Mutations in an antibody Fv directed at a phosphopantetheine-containing protein

A methionine, greasy despite its place in a loop, stood out among the aspartates and tyrosines of the site on this Saccharomonospora viridis protein. All structures and binding effects below were computed, and none is an experimental finding.

Target sequence: MKSVTVEQIQSIITTKLEQLLMVDPGYIDLDTPVSVYGADSLMRAALVDEVESQLGLAVPASEFHDNPTVRDIAQHLHEAITGN

Starting Fv: VH: DVQLQESGPSLVKPSQTLSLTCSVTGDTISNGIWSWIRKFPGNRLEYMGYVTNIGNTYYNPSLKSRISITRDTSKNQYYLDLNSVTTEDTATYYCANLLLEYWGQGTLVTVSA VL: DIVLTQSPATLSVTPGNSVSLSCRASQSIDKHLHWYQQKSHESPRLLIKFASTLESGIPSRFSGSGSGTDFTLSINSVETEDFGMYFCQQGYELPLTFGGGTKLEIK

Computed backbone of the complex, before any changes:
């Protein structure tokens, strides 16, 4: 079975954020905090829910650092999924 | 190539509304988030706010009661309205994308009696 | 709001010499610091993003360093076209904010 990668999670998050903000593919910079795009805590929760839904996984509850980027969220969720 | 061009009056009287247009070519505004920035005499830059594809806005708290940013996707333009201006609103106004990678040339607006 | 303090306000240099410009943030912004150049009658031009990443088309004599609160833009062997204003900008949180600028002028 292929393992989940950080890049897969990044893509899921990016695509969902593009949908929520109604911007073109590629608009989201992985290293810009999502709050700069106007994503609030509710939108950030929706990003986590989307990862869980697409991967068919329950992601262990955990807290994010203040002001995360897409890269930060994806790395955090990957660690939570893989038990690092 | 994305190009942005500001247009509007260069002189506005105190208490009036400053209204500017940003015309965008080389991309459609319905696919992005678009900003206004101003530069005061003395080189202080201020981020004013943005408008999203779905019409959501962010306004700098320093301006929120006076500022409105709107868009017209059929004209590929977005707009700045700044109400109740004073001489302290004299500045060069720029339009740009959200991440400030593409800027218009800027337009000087003088607020004077 | 995150305050960015640039120093010095004015930097006089003879072409061919090297300079460093400072930007200090009022709180940690990790690497979310960007550098712009603005010449008279022009719009700002992005030089460096994320503290150290050189934007495409920018000469390699420009470089950036730092993280957290202290950031530096360096120009090796300043050329005459480099004179003008330099601004730092934080992309960490809204409102996006700018430093007060450093004027680089000929000595």

Residues are numbered sequentially along each chain, not by an antibody scheme. Binder residues are labelled VH or VL, and the starting Fv served as the first lead.

Step 1. VH received I to F at position 33 and L to A at 99; VL received G to A at 91 and L to I at 94. VH I33 had packed against target V23 and Y27, and VL L94 against target V36; the others made glancing contacts. The predicted effect on affinity was strongly detrimental. No reliable complex emerged, and no single mutation could be blamed.

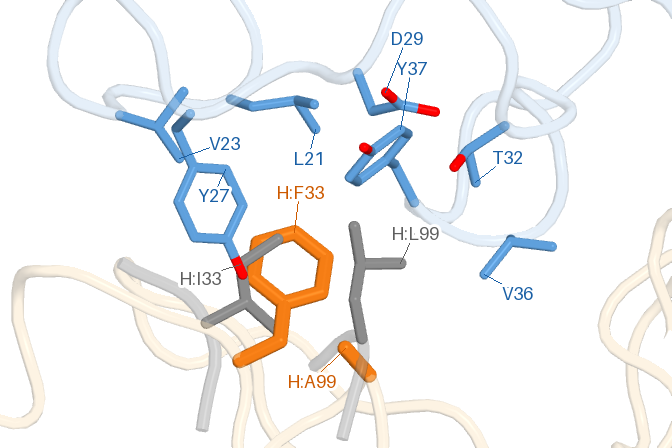
VH I33F and L99A near target Y27, T32 and Y37, with old side chains gray, new ones orange and target residues blue. In every panel, a dashed line is a polar contact in that particular model; a bond that most other predictions lack is treated as absent in the text.

Step 2. The mutations were N to K at VH position 53, I to Y at VH 54, L to I at VH 99 and F to S at VL 50. VH N53 and I54 had engaged target M22, VH L99 had grazed the target, and VL F50 had rested on target D29 and D31. This form was predicted to perform far worse than the current lead. Its placement was uncertain, leaving the cause open.

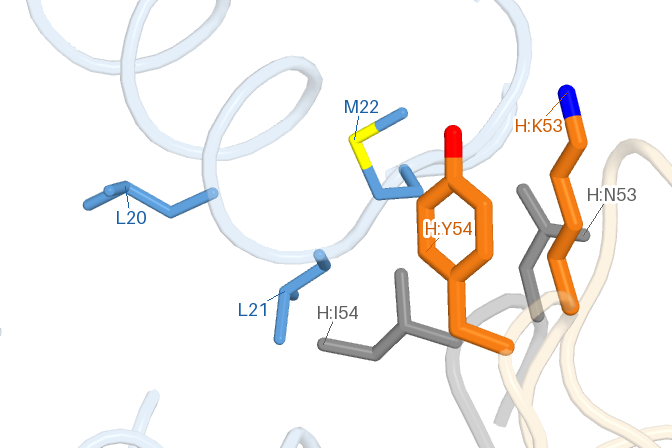
VH N53K and I54Y beside target L20, L21 and M22.

Step 3. VH took G to P at position 32, I to F at 33 and I to T at 54, while VL took E to Q at 93. VH G32 and I33 had faced target V23 and Y27, VH I54 had met target M22, and VL E93 had brushed target V36 and N67. The mutant was classified as affinity-reducing in the prediction. No dependable pose was found; proline may have strained the loop, but was not tested alone.

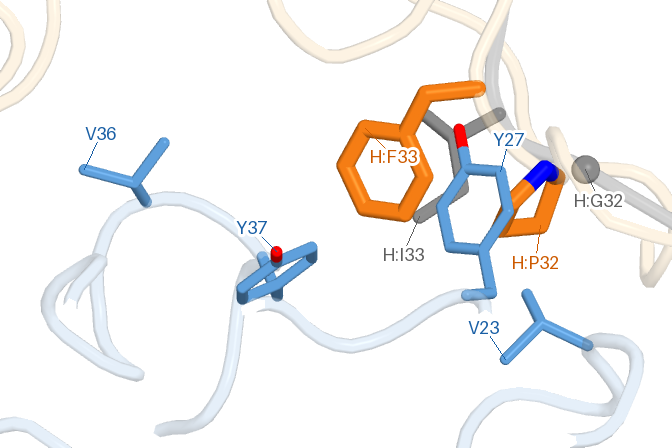
VH I33F and G32P, overlaid on the earlier pose, near target V23, Y27 and Y37.

Step 4. Y to F at VH position 50 accompanied F to Y at VL 50, Y to W at VL 92 and L to T at VL 96. The old residues had contacted, respectively, the target's G38 backbone, D29 and D31, N67, and V36. Relative to the current lead, the variant was expected to bind far worse. It could not be placed with confidence. Removing the hydrogen-bonding hydroxyl of VH Y50 was one of several possible costs.

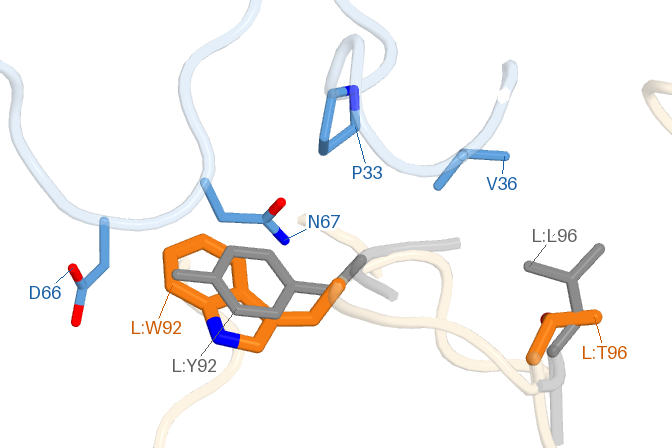
VL Y92W and L96T, overlaid on the earlier pose, near target V36, D66 and N67.

Step 5. Y to E at VL position 92 replaced a residue that had packed on target N67 and made a backbone hydrogen bond with it. The change sharply decreased predicted affinity. No trustworthy pose remained, plausibly because glutamate gave up the ring and brought negative charge near target D66.

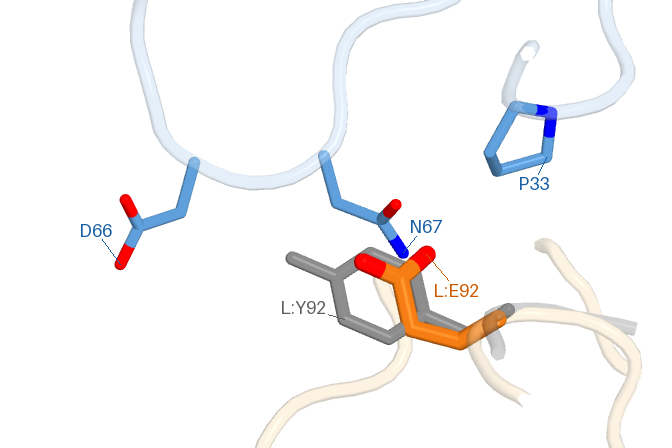
VL Y92E, overlaid on the earlier pose, beside target P33, D66 and N67.

Step 6. F to M at VL position 50 exchanged the ring lying against target D29 and D31. Essentially no effect on affinity was expected, and the lead was kept. Methionine only skimmed target D31, suggesting that the ring had contributed little against these acidic residues.

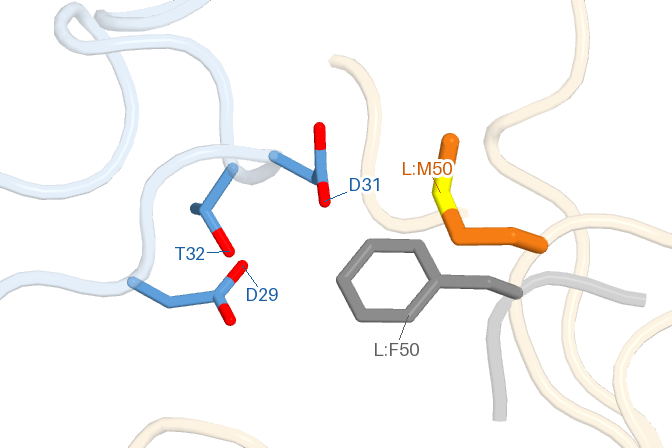
VL F50M near target D29, D31 and T32.

Step 7. G to M at VL position 91 added a side chain where glycine had scarcely reached target P33 and V36. This form was predicted to outperform the current lead and replaced it. VL M91 packed on target V36, probably filling space beside a nonpolar surface, and VL E93 gained a hydrogen bond to target N67.

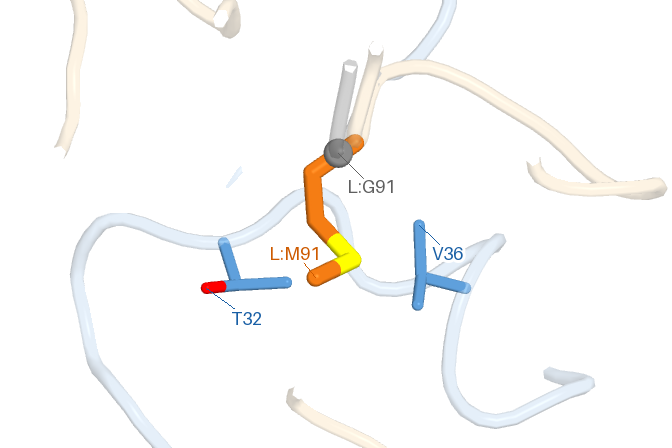
VL G91M beside target T32 and V36.

Step 8. I to M at VH position 33 altered a residue that had packed on target Y27 and formed a backbone hydrogen bond with it. The mutant was classified as strongly affinity-enhancing in the prediction and became the current lead. VH M33 kept that bond and packed on target L21 and Y37, although VH N53 lost its packing on target M22. The longer, unbranched chain apparently reached hydrophobic surface that isoleucine had missed.

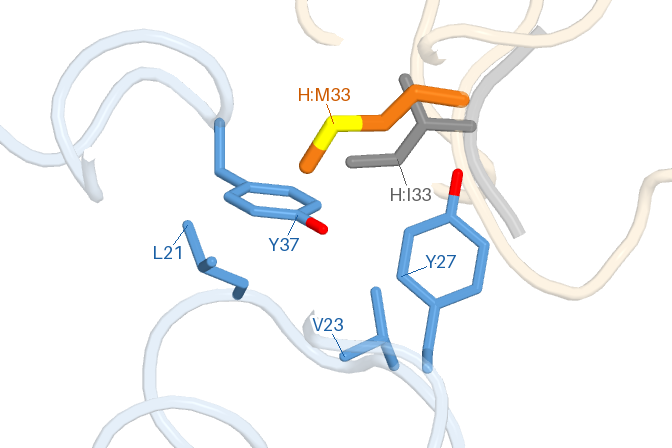
VH I33M among target L21, V23, Y27 and Y37.

Step 9. N to S at VH position 53 shortened the residue hydrogen-bonded to the target M22 backbone. Predicted binding was far poorer than that of the current lead. The complex was not reliably modelled; serine may have reached that backbone less readily in this setting.

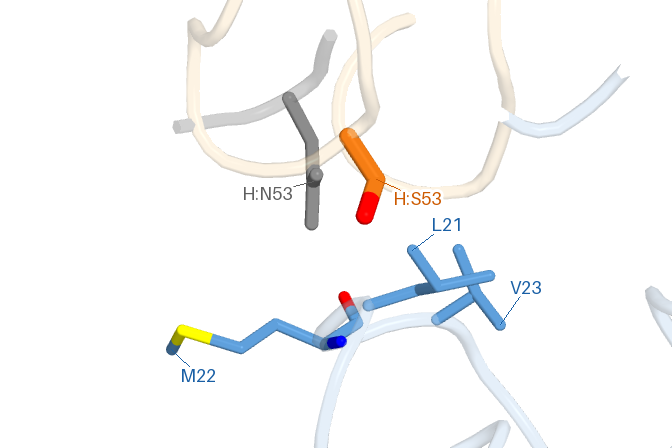
VH N53S, overlaid on the earlier pose, near target L21, M22 and V23.

Step 10. M to I at VH position 33 and M to G at VL 91 were combined with N to P at VH 53 and Y to F at VH 58. The methionines had covered target L21, Y37 and V36, and VH N53 had bonded to target M22; VH Y58 had no stable contact. Together the changes greatly decreased computed affinity. The pose shifted, VH I33 returned to target V23 and Y27, and VL G91 and L96 did not pack on target V36. VH P53 lay against target M22 and V23 without the hydrogen bond. Undoing both earlier gains probably contributed.

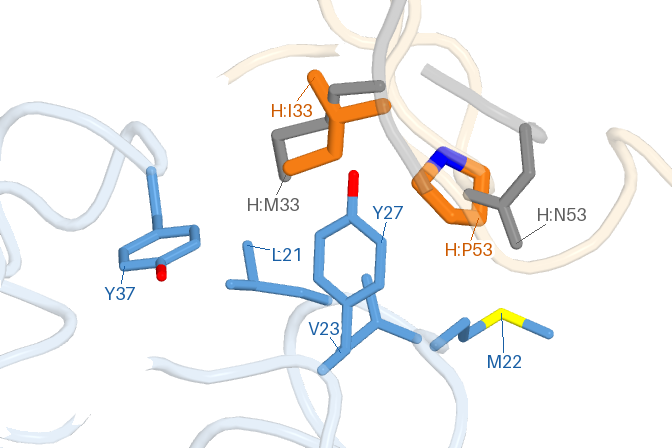
VH M33I and N53P near target L21, M22, V23 and Y37.

Step 11. VH received N to G at position 31, M to L at 33 and N to S at 53; VL received E to S at 93. These residues had contacted, in order, target D24, the L21/Y27/Y37 patch, M22 and N67. The predicted effect was detrimental. VH L33 kept target Y37 but lost L21, and VL S93 lost its hydrogen bond. New bonds from VH G31 to the target D24 backbone, VH S53 to the target L21 and M22 backbone, and VL Y92 to target N67 apparently did not compensate. Serine at VH 53 could thus reach its partner in some combinations.

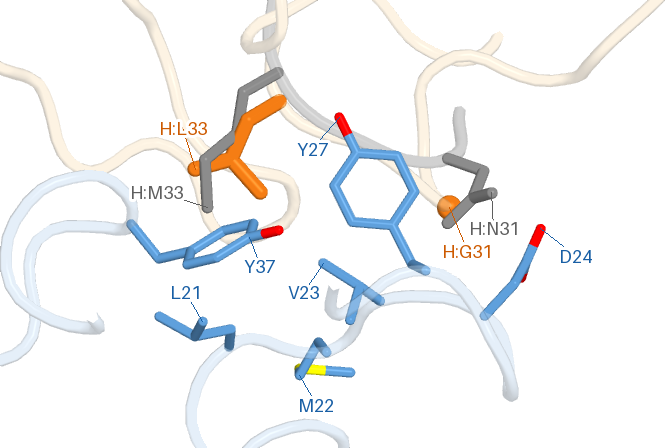
VH M33L and N31G near target L21, D24, Y27 and Y37.

Step 12. VH took N to V at position 31, M to E at 33 and I to V at 54, and VL took D to S at 30. The VH residues had met target D24, the L21/Y27/Y37 patch and M22, respectively; VL D30 had no lasting contact. This form was predicted to perform far worse than the current lead. Despite new contacts elsewhere, VH E33 retained only target Y37, and VH N53 lost its bond to target M22. A charge in the hydrophobic patch was a likely, though unisolated, cause.

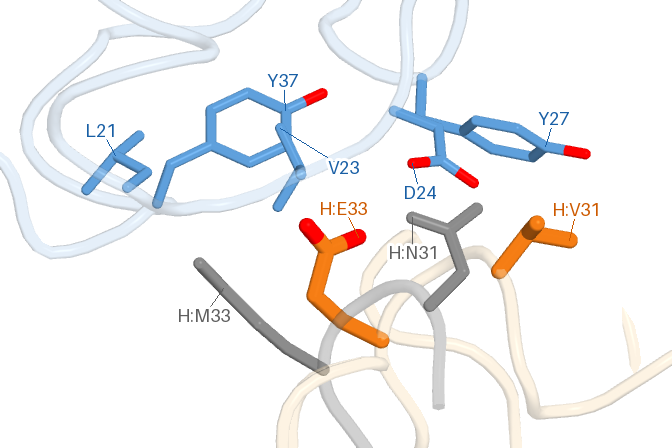
VH M33E and N31V near target L21, D24, Y27 and Y37.

Step 13. M to W at VH position 33 enlarged the residue packed on target L21 and Y37. The mutant was classified as strongly affinity-reducing in the prediction. Tryptophan additionally packed on target V23 and Y27, while VL Y92 traded its bond to the target D66 backbone for one to N67. The broader contact did not explain the loss; the bulky ring may have disturbed the overall fit.

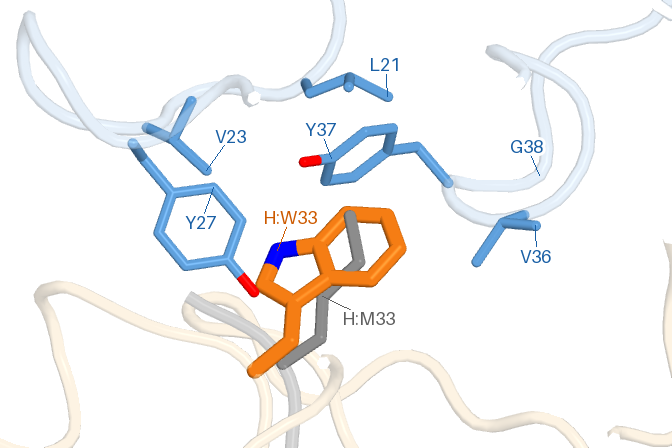
VH M33W among target L21, V23, Y27 and Y37.

Step 14. L to I at VH position 99 reshaped a residue lightly touching target D29, T32 and Y37. Relative to the current lead, it was expected to bind far worse. No credible pose resulted. Such slight contacts offered little explanation, though branching nearer the backbone might have distorted CDR-H3.

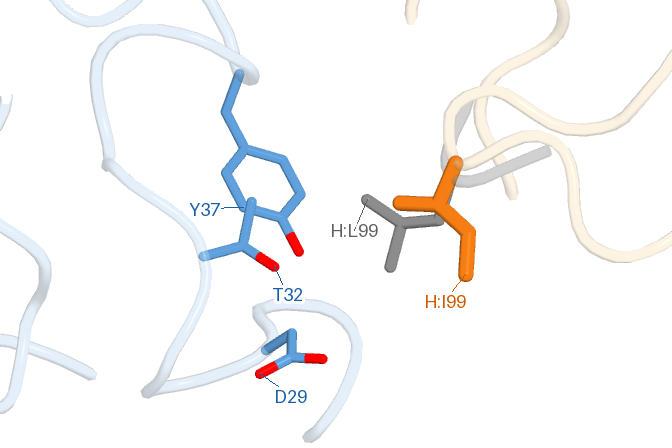
VH L99I, overlaid on the earlier pose, near target D29, T32 and Y37.

Step 15. M to F at VH position 33 was joined in VL by F to N at 50, T to K at 53 and E to Q at 93. VH M33 had packed on target L21 and Y37, VL F50 on target D31, and VL E93 had bonded to target N67; VL T53 had no persistent contact. The changes increased predicted affinity, and all were carried forward. VH F33 kept target Y37 and the Y27 backbone bond, VL Q93 still bonded to target N67, and VH L99 settled onto target D29 and T32. VL N50 only grazed target D31, and VL K53 made no stable contact. A more positive VL may have suited the acidic site, but no mutation could be credited individually. Phenylalanine at VH 33 had fared poorly in steps 1 and 3, so its surroundings apparently mattered.

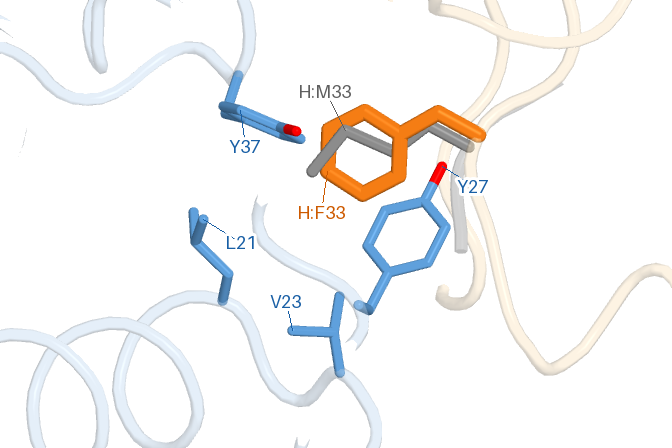
VH M33F among target L21, V23, Y27 and Y37.

Step 16. I to R at VH position 29 replaced a residue without steady target contact. The predicted effect was detrimental. Arginine merely brushed target D24, P25 and Y27, perhaps too little to repay losing an isoleucine that supported CDR-H1.

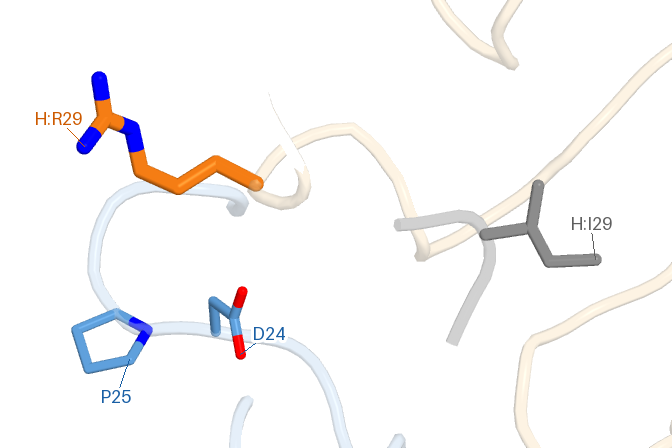
VH I29R, with the old binder overlaid on the new pose, near target D24 and P25.

The best design came from step 15 and was predicted to bind far better than the start, with a confidently modelled interface. It carried VH F33 and VL N50, K53, M91 and Q93.

Final Fv: VH: DVQLQESGPSLVKPSQTLSLTCSVTGDTISNGFWSWIRKFPGNRLEYMGYVTNIGNTYYNPSLKSRISITRDTSKNQYYLDLNSVTTEDTATYYCANLLLEYWGQGTLVTVSA VL: DIVLTQSPATLSVTPGNSVSLSCRASQSIDKHLHWYQQKSHESPRLLIKNASKLESGIPSRFSGSGSGTDFTLSINSVETEDFGMYFCQQMYQLPLTFGGGTKLEIK

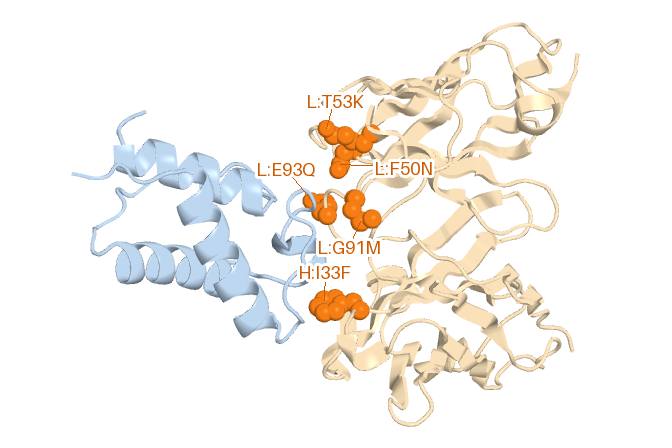
The final complex, with the target pale blue, the binder pale orange and side chains differing from the start as orange spheres.

The predictions favored hydrophobic cover of target Y37 and V36: methionine or, in the right combination, phenylalanine at VH 33, and methionine at VL 91, supported by leucines at VH 98 and VL 94. Around this core they favored keeping VH N53 and I54 at target M22, VH L99 at target D29 and T32, and VL Y92 at target D66 and N67, with a hydrogen-bonding glutamine or glutamate at VL 93. VL 50 did not need its ring. They disfavored tryptophan and probably charge at VH 33, glutamate at VL 92, serine at VH 53, isoleucine at VH 99 and arginine at VH 29. More contact did not by itself mean better predicted binding.